Fitting a nanobody to a DUF4332 domain-containing protein

A site that mixes nonpolar surface with charged and polar groups asks two things of a binder: it must cover the nonpolar parts, and it must offer hydrogen bonds to polar groups that lose their water. The target here, a DUF4332 domain-containing protein from Bacteroidota, presents such a site across helices and loops. Every structure and every change in binding described here is a computed prediction, and none is a measurement.

Target sequence: MTGKTTIQEVLLFPQMKPENVQKKDSAERYTEIGVPTEWVEPLQKLGYDMVDKLKGLNPNKLHQDLCGYNKKNKLGLANPTKEMVEQWCLDPWD

Starting nanobody: QVQLVETGGGLVQAGGSLRLSCAASGRIASRLPMAWFRQAPGTEREFVALISRRGRTNYADSVKGRFVISRDNDKNMAYLQMNSLKSEDTAIYYCGALFRFPENPDGIEDDVAYWGQGTQVTVSS

Structure prediction before any mutation:
């Protein structure tokens, strides 16, 4: 931050602030890893508002949560397959 | 889906060695951290060893220096070489696959996504 020598809106932790404001990843970040468009908002409402929060999750538990959310909220969506959810949870950095 | 099958268990005298194998199936199996756990009668299942996709390892204190975890990603295999076996190593040994390599073993069992059915190791004194 300080490398800018100026200004606080760029600084002291304004960068921290954009990362710390309740912003969520764009839908493109999710579809890039194979999340169907209709599942982006449900994932974010379930607390996965950044794609990185999916990495390393137990895909069986996430799949159960998505299917349950779909039913409870009567969304009428096609449930993702377990294989799809596995792909979302893979961590390339292991 | 990933499926895991353990082999190599059996009866061995104290001081002896065994090598356990875990055959994994499924397209993503070679990309997952793999772990061994064990459970003796009347106890909770406990962590034994963990290996990342790239070969980083972690061990329970009780087996450090005696057990070696390894893997062969081309064959979708994980291995547990158990040396200097003691009677307290008697247990059912389970292979597990995870989607992350945890920083420490606390609670790791809850993160296991896939389990094998287990193989019995009995160390006679």
């Amino acid at each position: 931050m300080t490398g800018k020598t100026t200004i606080q809106e760029v600084l002291l932790f304004p960068q921290m602030k954009p990362e710390n404001v309740q912003k969520k990843d764009s839908a493109e970040r999710y579809t890039e890893i194979g999340v169907p468009t209709e599942w982006v908002e449900p994932l974010q409402k379930l607390g996965y508002d950044m794609v990185d929060k999916l990495k390393g999750l137990n895909p069986n538990k996430l799949h159960q949560d998505l299917c349950g959310y779909n039913k409870k909220n009567k969304l009428g969506l096609a449930n993702p397959t377990k294989e799809m959810v596995e792909q979302w949870c893979l961590d390339p950095w292991d | 889906q990933v499926q895991l099958v353990e082999t190599g268990g059996g009866l061995v005298q104290a001081g002896g060695s065994l090598r356990l194998s875990c055959a994994a199936s499924g397209r993503i199996a070679s990309r997952l951290p793999m772990a061994w756990f064990r459970q003796a009668p009347g106890t909770e299942r406990e962590f034994v060893a963990l290996i990342s996709r790239r070969g980083r390892t972690n061990y329970a204190d009780s087996v450090k220096g005696r057990f070696v975890i390894s893997r062969d990603n081309d064959k979708n295999m994980a291995y547990l070489q158990m040396n200097s076996l003691k009677s307290e190593d008697t247990a059912i040994y389970y292979c597990g696959a995870l989607f992350r390599f945890p920083e420490n073993p606390d609670g790791i069992e809850d993160d296991v996504a896939y389990w094998g059915q287990g193989t019995q190791v009995t160390v006679s004194s």

Numbering runs sequentially along each chain rather than by an antibody scheme, and residues belong to the nanobody unless labelled as the target's.

At the start, F99 in CDR3 rests against target G56, P59, E86, C89 and L90, while I28 in CDR1 meets target E86 and L90. The backbone of D110, V112 and A113 hydrogen-bonds to target K61, N58 and N60, respectively. Each design is made from the running best, initially this nanobody, and compared with it.

1. R31L+M34L changes CDR1, where R31 only grazes target Q87 and L90 and M34 has no lasting target contact. The pair is predicted to strengthen binding and becomes the running best. L31 lies against target L90, and the Q1 backbone gains a hydrogen bond to target E86. Leucine plausibly suits a nonpolar neighbour better than arginine does, but neither swap can be credited alone.

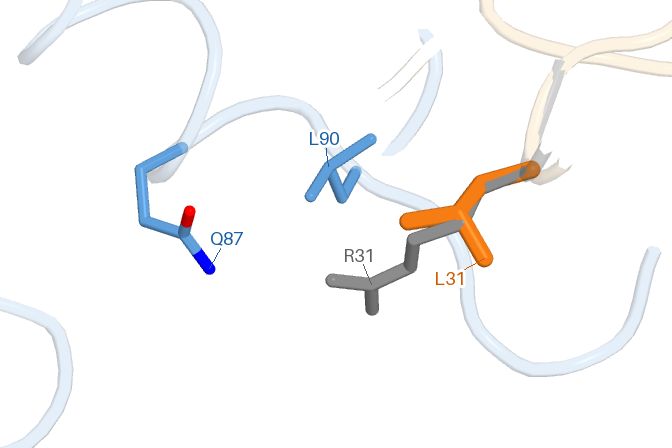
R31L beside target Q87 and L90, with the old side chain gray, the new one orange and target residues blue. The close-ups each come from a single predicted structure, whose polar contacts are dashed; the text follows the consensus of the predictions, so the two can differ.

2. P102R replaces a CDR3 proline that makes no persistent contact with the target. Predicted binding is essentially unchanged, and the running best stands. The arginine finds no steady partner either, which may explain why the added charge matters little here.

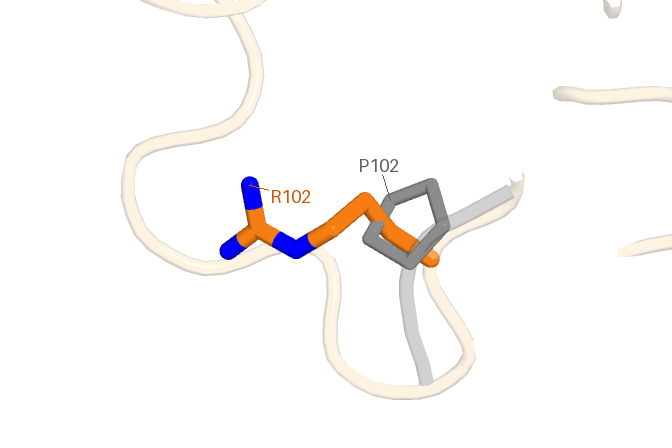
P102R, with no target residue near enough to draw.

3. Y114M replaces the CDR3 tyrosine that hydrogen-bonds to target E86. By the model, this design is far less likely to bind, and it is dropped. It cannot be placed reliably on the target. Methionine lacks both the hydroxyl and the ring that positions it, a likely reason for the loss.

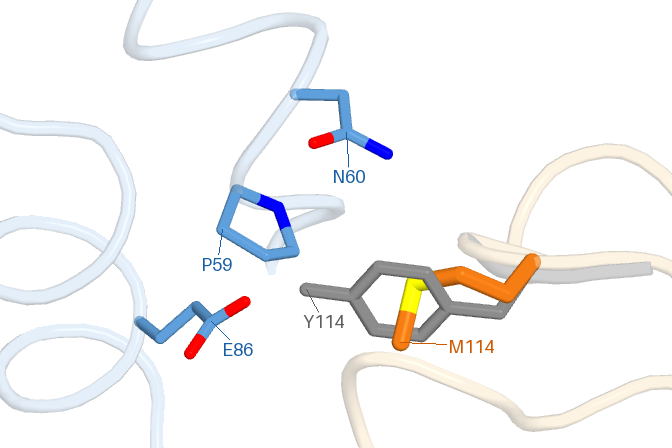
Y114M laid onto the earlier design's pose, near target P59, N60 and E86.

4. A113K lengthens a CDR3 residue whose backbone hydrogen-bonds to target N60. The swap is predicted to weaken binding greatly, so alanine stays. No dependable pose emerges. With the backbone so close to the target, lysine may lack room, and its charge may be unwelcome near target K61.

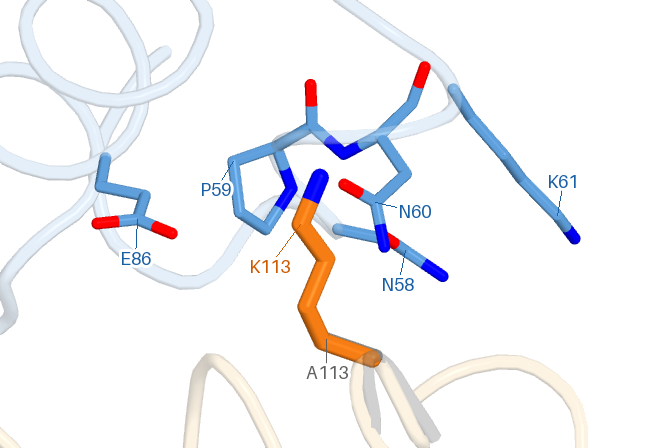
A113K laid onto the earlier design's pose, among target N58, P59, N60, K61 and E86.

5. S52L+R54K alters CDR2 beside target D94, which forms a hydrogen bond with S52 and both a salt bridge and a backbone hydrogen bond with R54. The pair is predicted to weaken binding and is set aside. Both new residues touch target D94, and K54 hydrogen-bonds to it, but the serine's bond and the salt bridge are gone. Contacts also shift elsewhere, with D110 and V112 losing their backbone bonds. Poorer pairing with the aspartate may contribute, though the swaps cannot be separated.

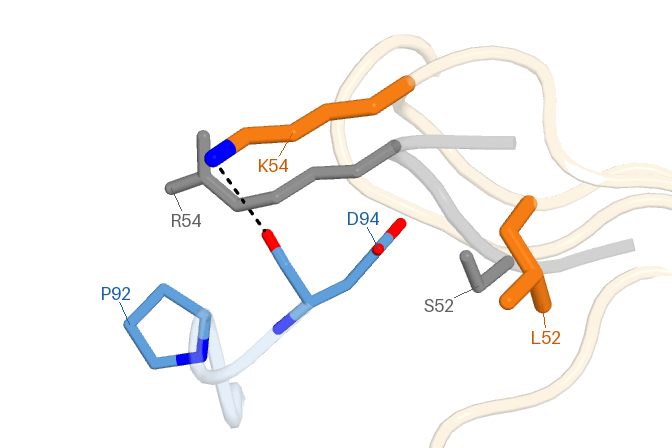
S52L+R54K beside target P92 and D94.

6. R53F changes a CDR2 residue that hydrogen-bonds to target D94 through its own backbone. The design is less likely to bind, by the model, and arginine stays. F53 preserves that bond, while Q1 loses its bond to target E86. A positive, polar side chain probably suits this acidic end of the target better than a phenyl ring.

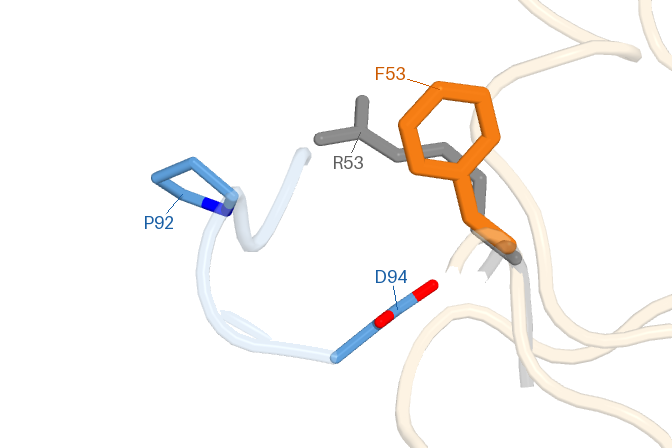
R53F near target P92 and D94.

7. V112I enlarges a CDR3 residue whose backbone bonds to target N58. Predicted binding stays about level, and the swap is not kept. The bond persists, suggesting that the backbone does the work here. R100 gains contacts with target K55 and a salt bridge to target D91, without evident benefit.

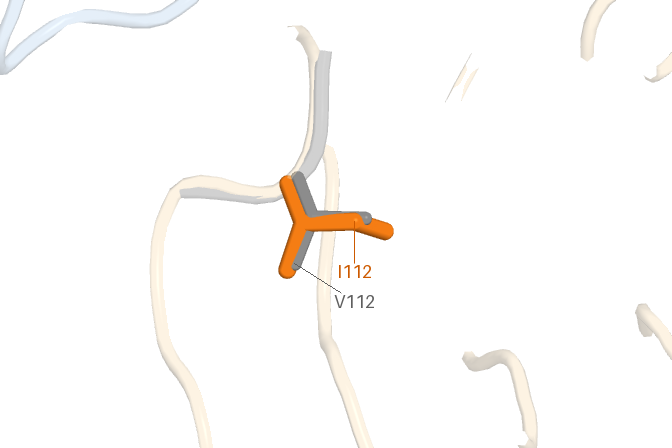
V112I, with no target residue close enough to show.

8. F101L replaces a CDR3 ring that just brushes target D94. It is predicted to weaken binding and is discarded. Leucine sits against target D94, but V112 loses its backbone bond to target N58, and Q1 trades target E86 for target E83. The phenylalanine may help to shape the loop.

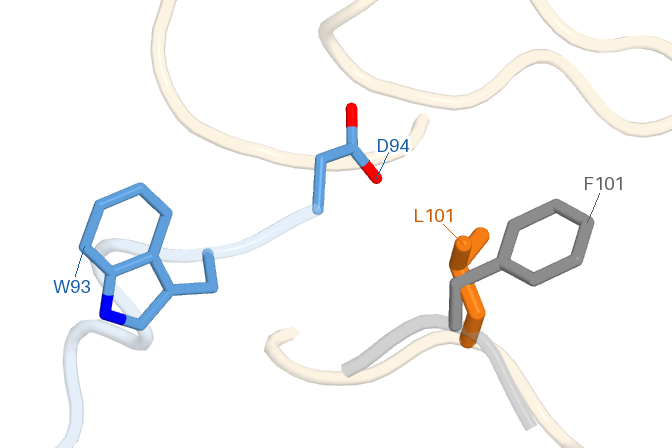
F101L beside target W93 and D94.

9. F101R+V112I changes the same ring at the edge of target D94, along with the valine bonded to target N58. By the model, the design is less likely to bind, so the running best holds. R101 lies against target W93, I112 only skims target N58, and Q1 loses its bond to target E86. Since V112I alone is neutral, F101R is the likelier cause, perhaps by disturbing the loop.

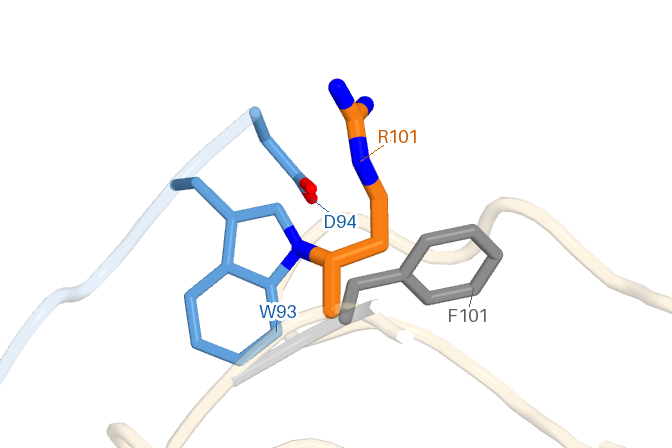
F101R beside target W93 and D94.

10. P33T replaces a CDR1 proline with no lasting target contact. The swap is predicted to strengthen binding and joins R31L+M34L in the running best. Threonine also stays clear of the target, although R53 now rests against target D94. The contacts do not clearly explain the gain; a freer backbone may let neighbouring loops settle.

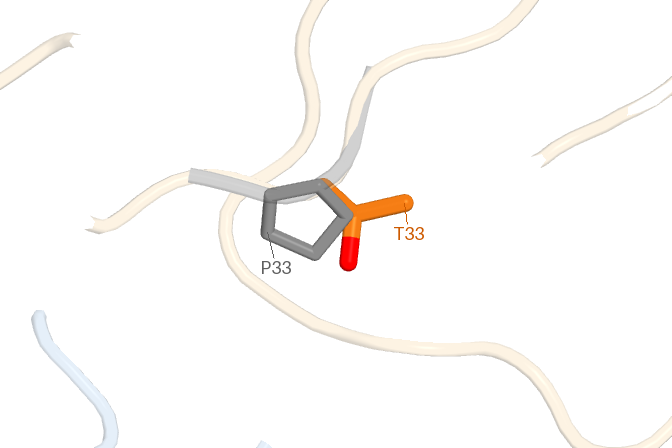
P33T, with no target residue within drawing range.

11. R100Y+A113T changes CDR3 where R100 meets target G56 and the A113 backbone bonds to target N60. Together the swaps are predicted to weaken binding sharply, and neither is kept. Both contacts survive, and T113 adds a hydrogen bond to target N58 and contact with target P59, so the contacts do not explain the loss. As with A113K, crowding is possible, but R100Y could equally be responsible.

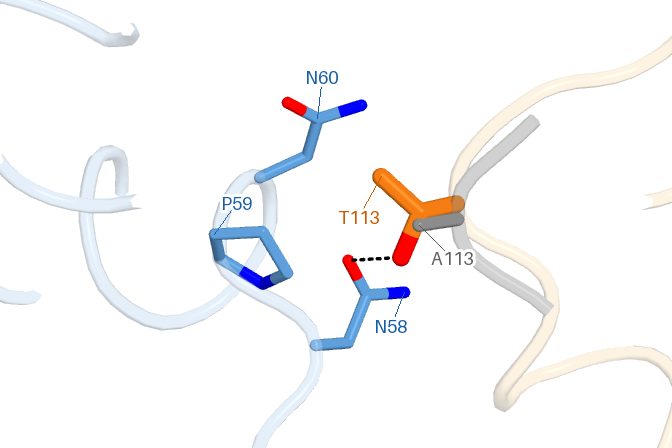
A113T among target N58, P59 and N60.

12. Y114I puts a branched hydrocarbon in place of the tyrosine bonded to target E86. The design is less likely to bind, by the model, and is dropped. Isoleucine makes no steady target contact. A new hydrogen bond from R53 to the backbone of target P92 apparently cannot make up for the missing tyrosine.

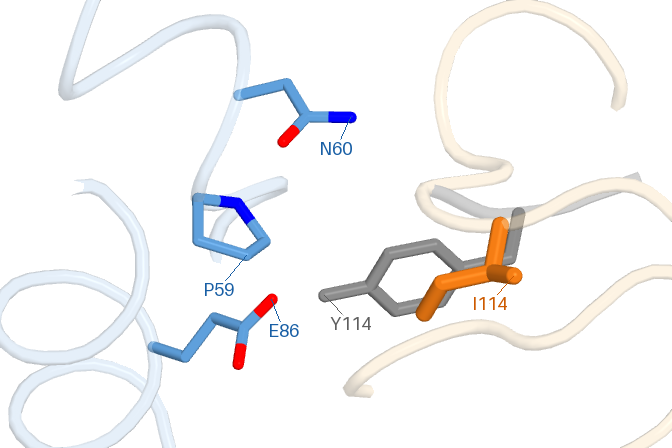
Y114I near target P59, N60 and E86.

13. R27N+Y114R replaces a CDR1 arginine salt-bridged to target E83 and the tyrosine bonded to target E86. The pair is predicted to weaken binding and is not carried forward. Neither new residue holds a target contact, and R53 comes away from target D94. Either swap could account for the result, and a positive charge at 114 evidently does not guarantee pairing with the glutamate.

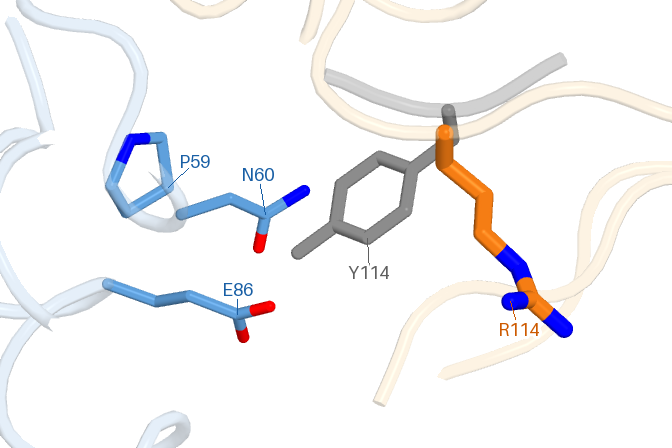
Y114R near target P59, N60 and E86.

14. F99S replaces the ring lying against target G56, P59, E86, C89 and L90. By the model, the design is much less likely to bind, and phenylalanine stays. The complex has no trustworthy pose. A small, polar serine presumably cannot cover this largely nonpolar patch.

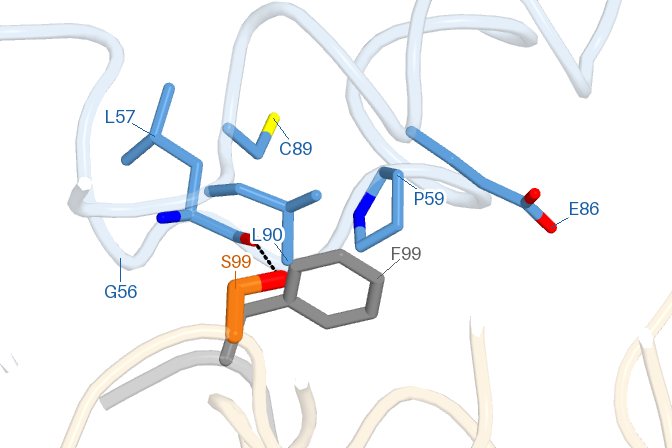
F99S among target G56, L57, P59, E86, C89 and L90.

15. Y114L substitutes leucine for the tyrosine that bonds to target E86. It is predicted to weaken binding greatly and is discarded. Like isoleucine, leucine makes no lasting target contact, while R53 reaches the backbone of target P92. Loss of the tyrosine's bond fits both results, but does not explain why leucine fares worse.

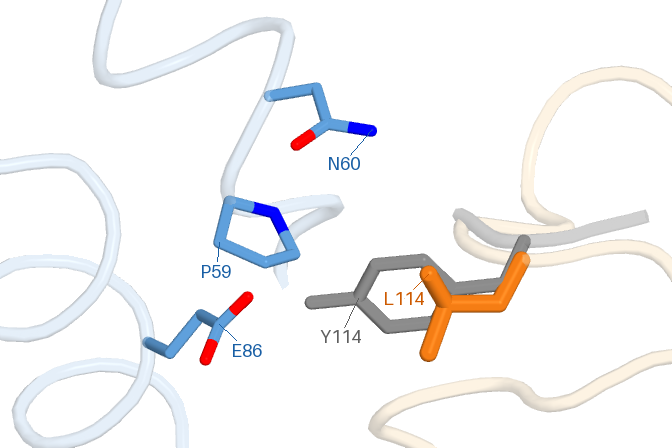
Y114L near target P59, N60 and E86.

16. L32F enlarges a CDR1 residue in only glancing contact with target L90. The design is far less likely to bind, by the model, so leucine remains. No reliable pose is available to explain this. The ring may crowd the nanobody's own loops and displace residues that do meet the target.

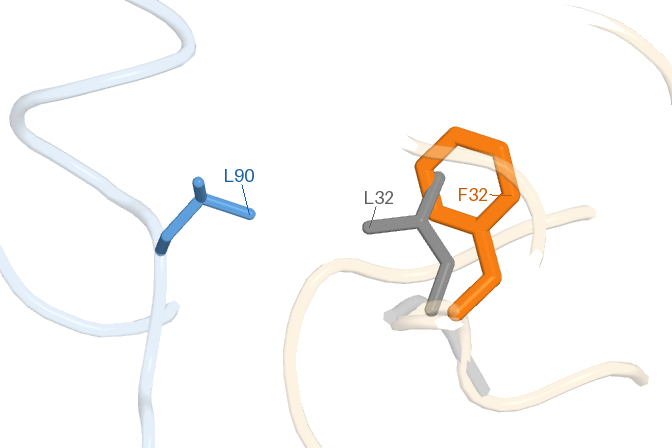
L32F beside target L90.

17. F101P+D110S changes CDR3 residues whose backbones, in the running best, bond to target D94 and K61, respectively. The pair is predicted to weaken binding and is set aside. S110 keeps its bond, whereas P101 touches target D94 without one, and R53 and R100 gain polar contacts. Proline's missing amide hydrogen could matter, as could the lost ring or the lost negative charge near target K61.

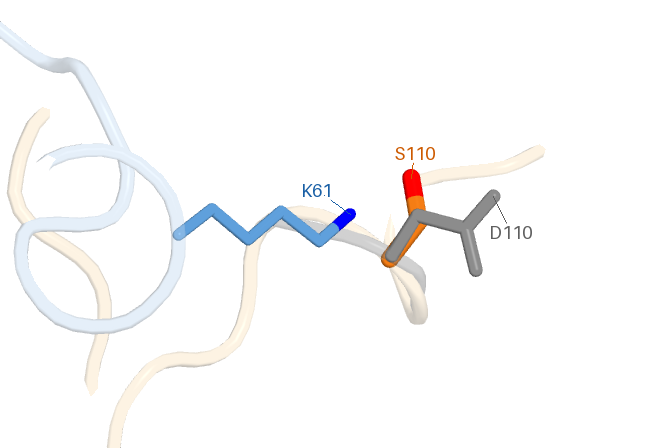
D110S beside target K61.

18. F99A+Y114E replaces both the ring covering the patch around target P59 and L90 and the tyrosine bonded to target E86. The swaps are predicted to weaken binding severely, and the running best stands. The nanobody's placement is uncertain. Alanine probably leaves the patch uncovered and glutamate may repel target E86, though their shares are unknown.

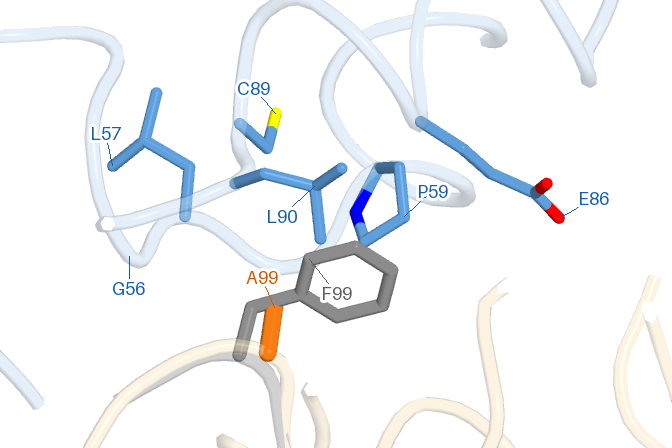
F99A laid onto the earlier design's pose, among target G56, L57, P59, E86, C89 and L90.

19. P102R is made on the present running best, where the proline still has no steady target contact. The design is more likely to bind, by the model, and the swap is kept. R102 finds no lasting target partner, but R53 gains a hydrogen bond to the backbone of target P92. Only P33T distinguishes this from design 2, so the benefit may be an indirect effect of loop shape that depends on T33.

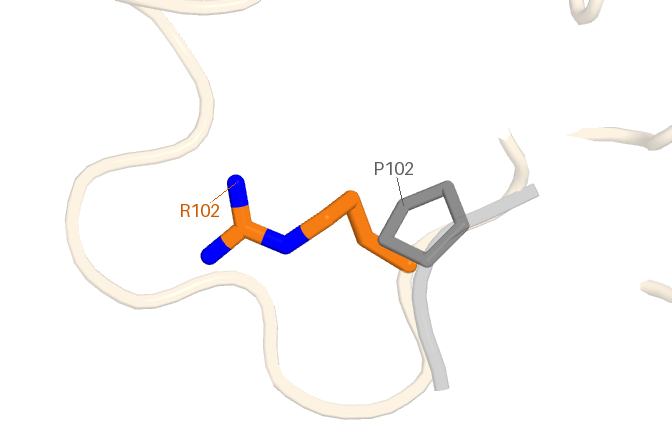
P102R, with no target residue near enough to appear.

The best design overall is design 19, which carries R31L+P33T+M34L+P102R. By the model it is far more likely to bind than the starting nanobody, and its interface is predicted with confidence.

Final sequence: QVQLVETGGGLVQAGGSLRLSCAASGRIASLLTLAWFRQAPGTEREFVALISRRGRTNYADSVKGRFVISRDNDKNMAYLQMNSLKSEDTAIYYCGALFRFRENPDGIEDDVAYWGQGTQVTVSS

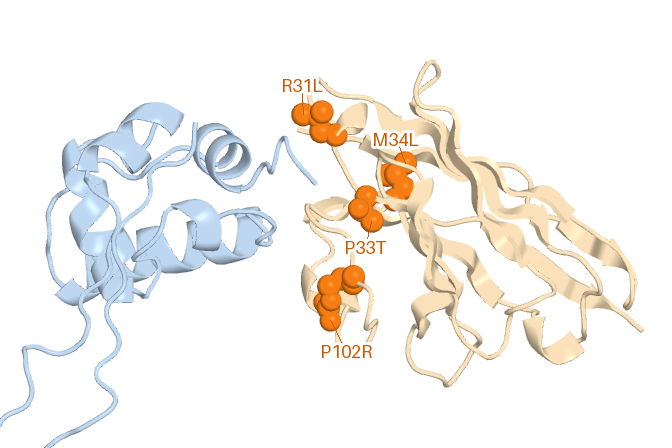
The whole final complex, with the target pale blue, the nanobody pale orange and the side chains changed by R31L+P33T+M34L+P102R as orange spheres.

For this target, the predictions favor a phenylalanine at 99 covering the patch around target P59 and L90, and a tyrosine at 114 hydrogen-bonding to target E86. Aliphatic I28 and L31 complete the contact with target L90. The backbone of D110, V112 and A113 bonds to target N58 and N60, with a small side chain preferred at 113, valine or isoleucine tolerated at 112, and the acid at 110 pairing with target K61. Near target P92 and D94, polar S52 and positive R53 and R54 are favored. Away from direct contact, the predictions favor T33 and, in its company, R102. They argue against replacing the rings at 99, 101 or 114, adding bulk at 32 or 113, and making CDR2 more nonpolar, even when a swap appears to add contacts.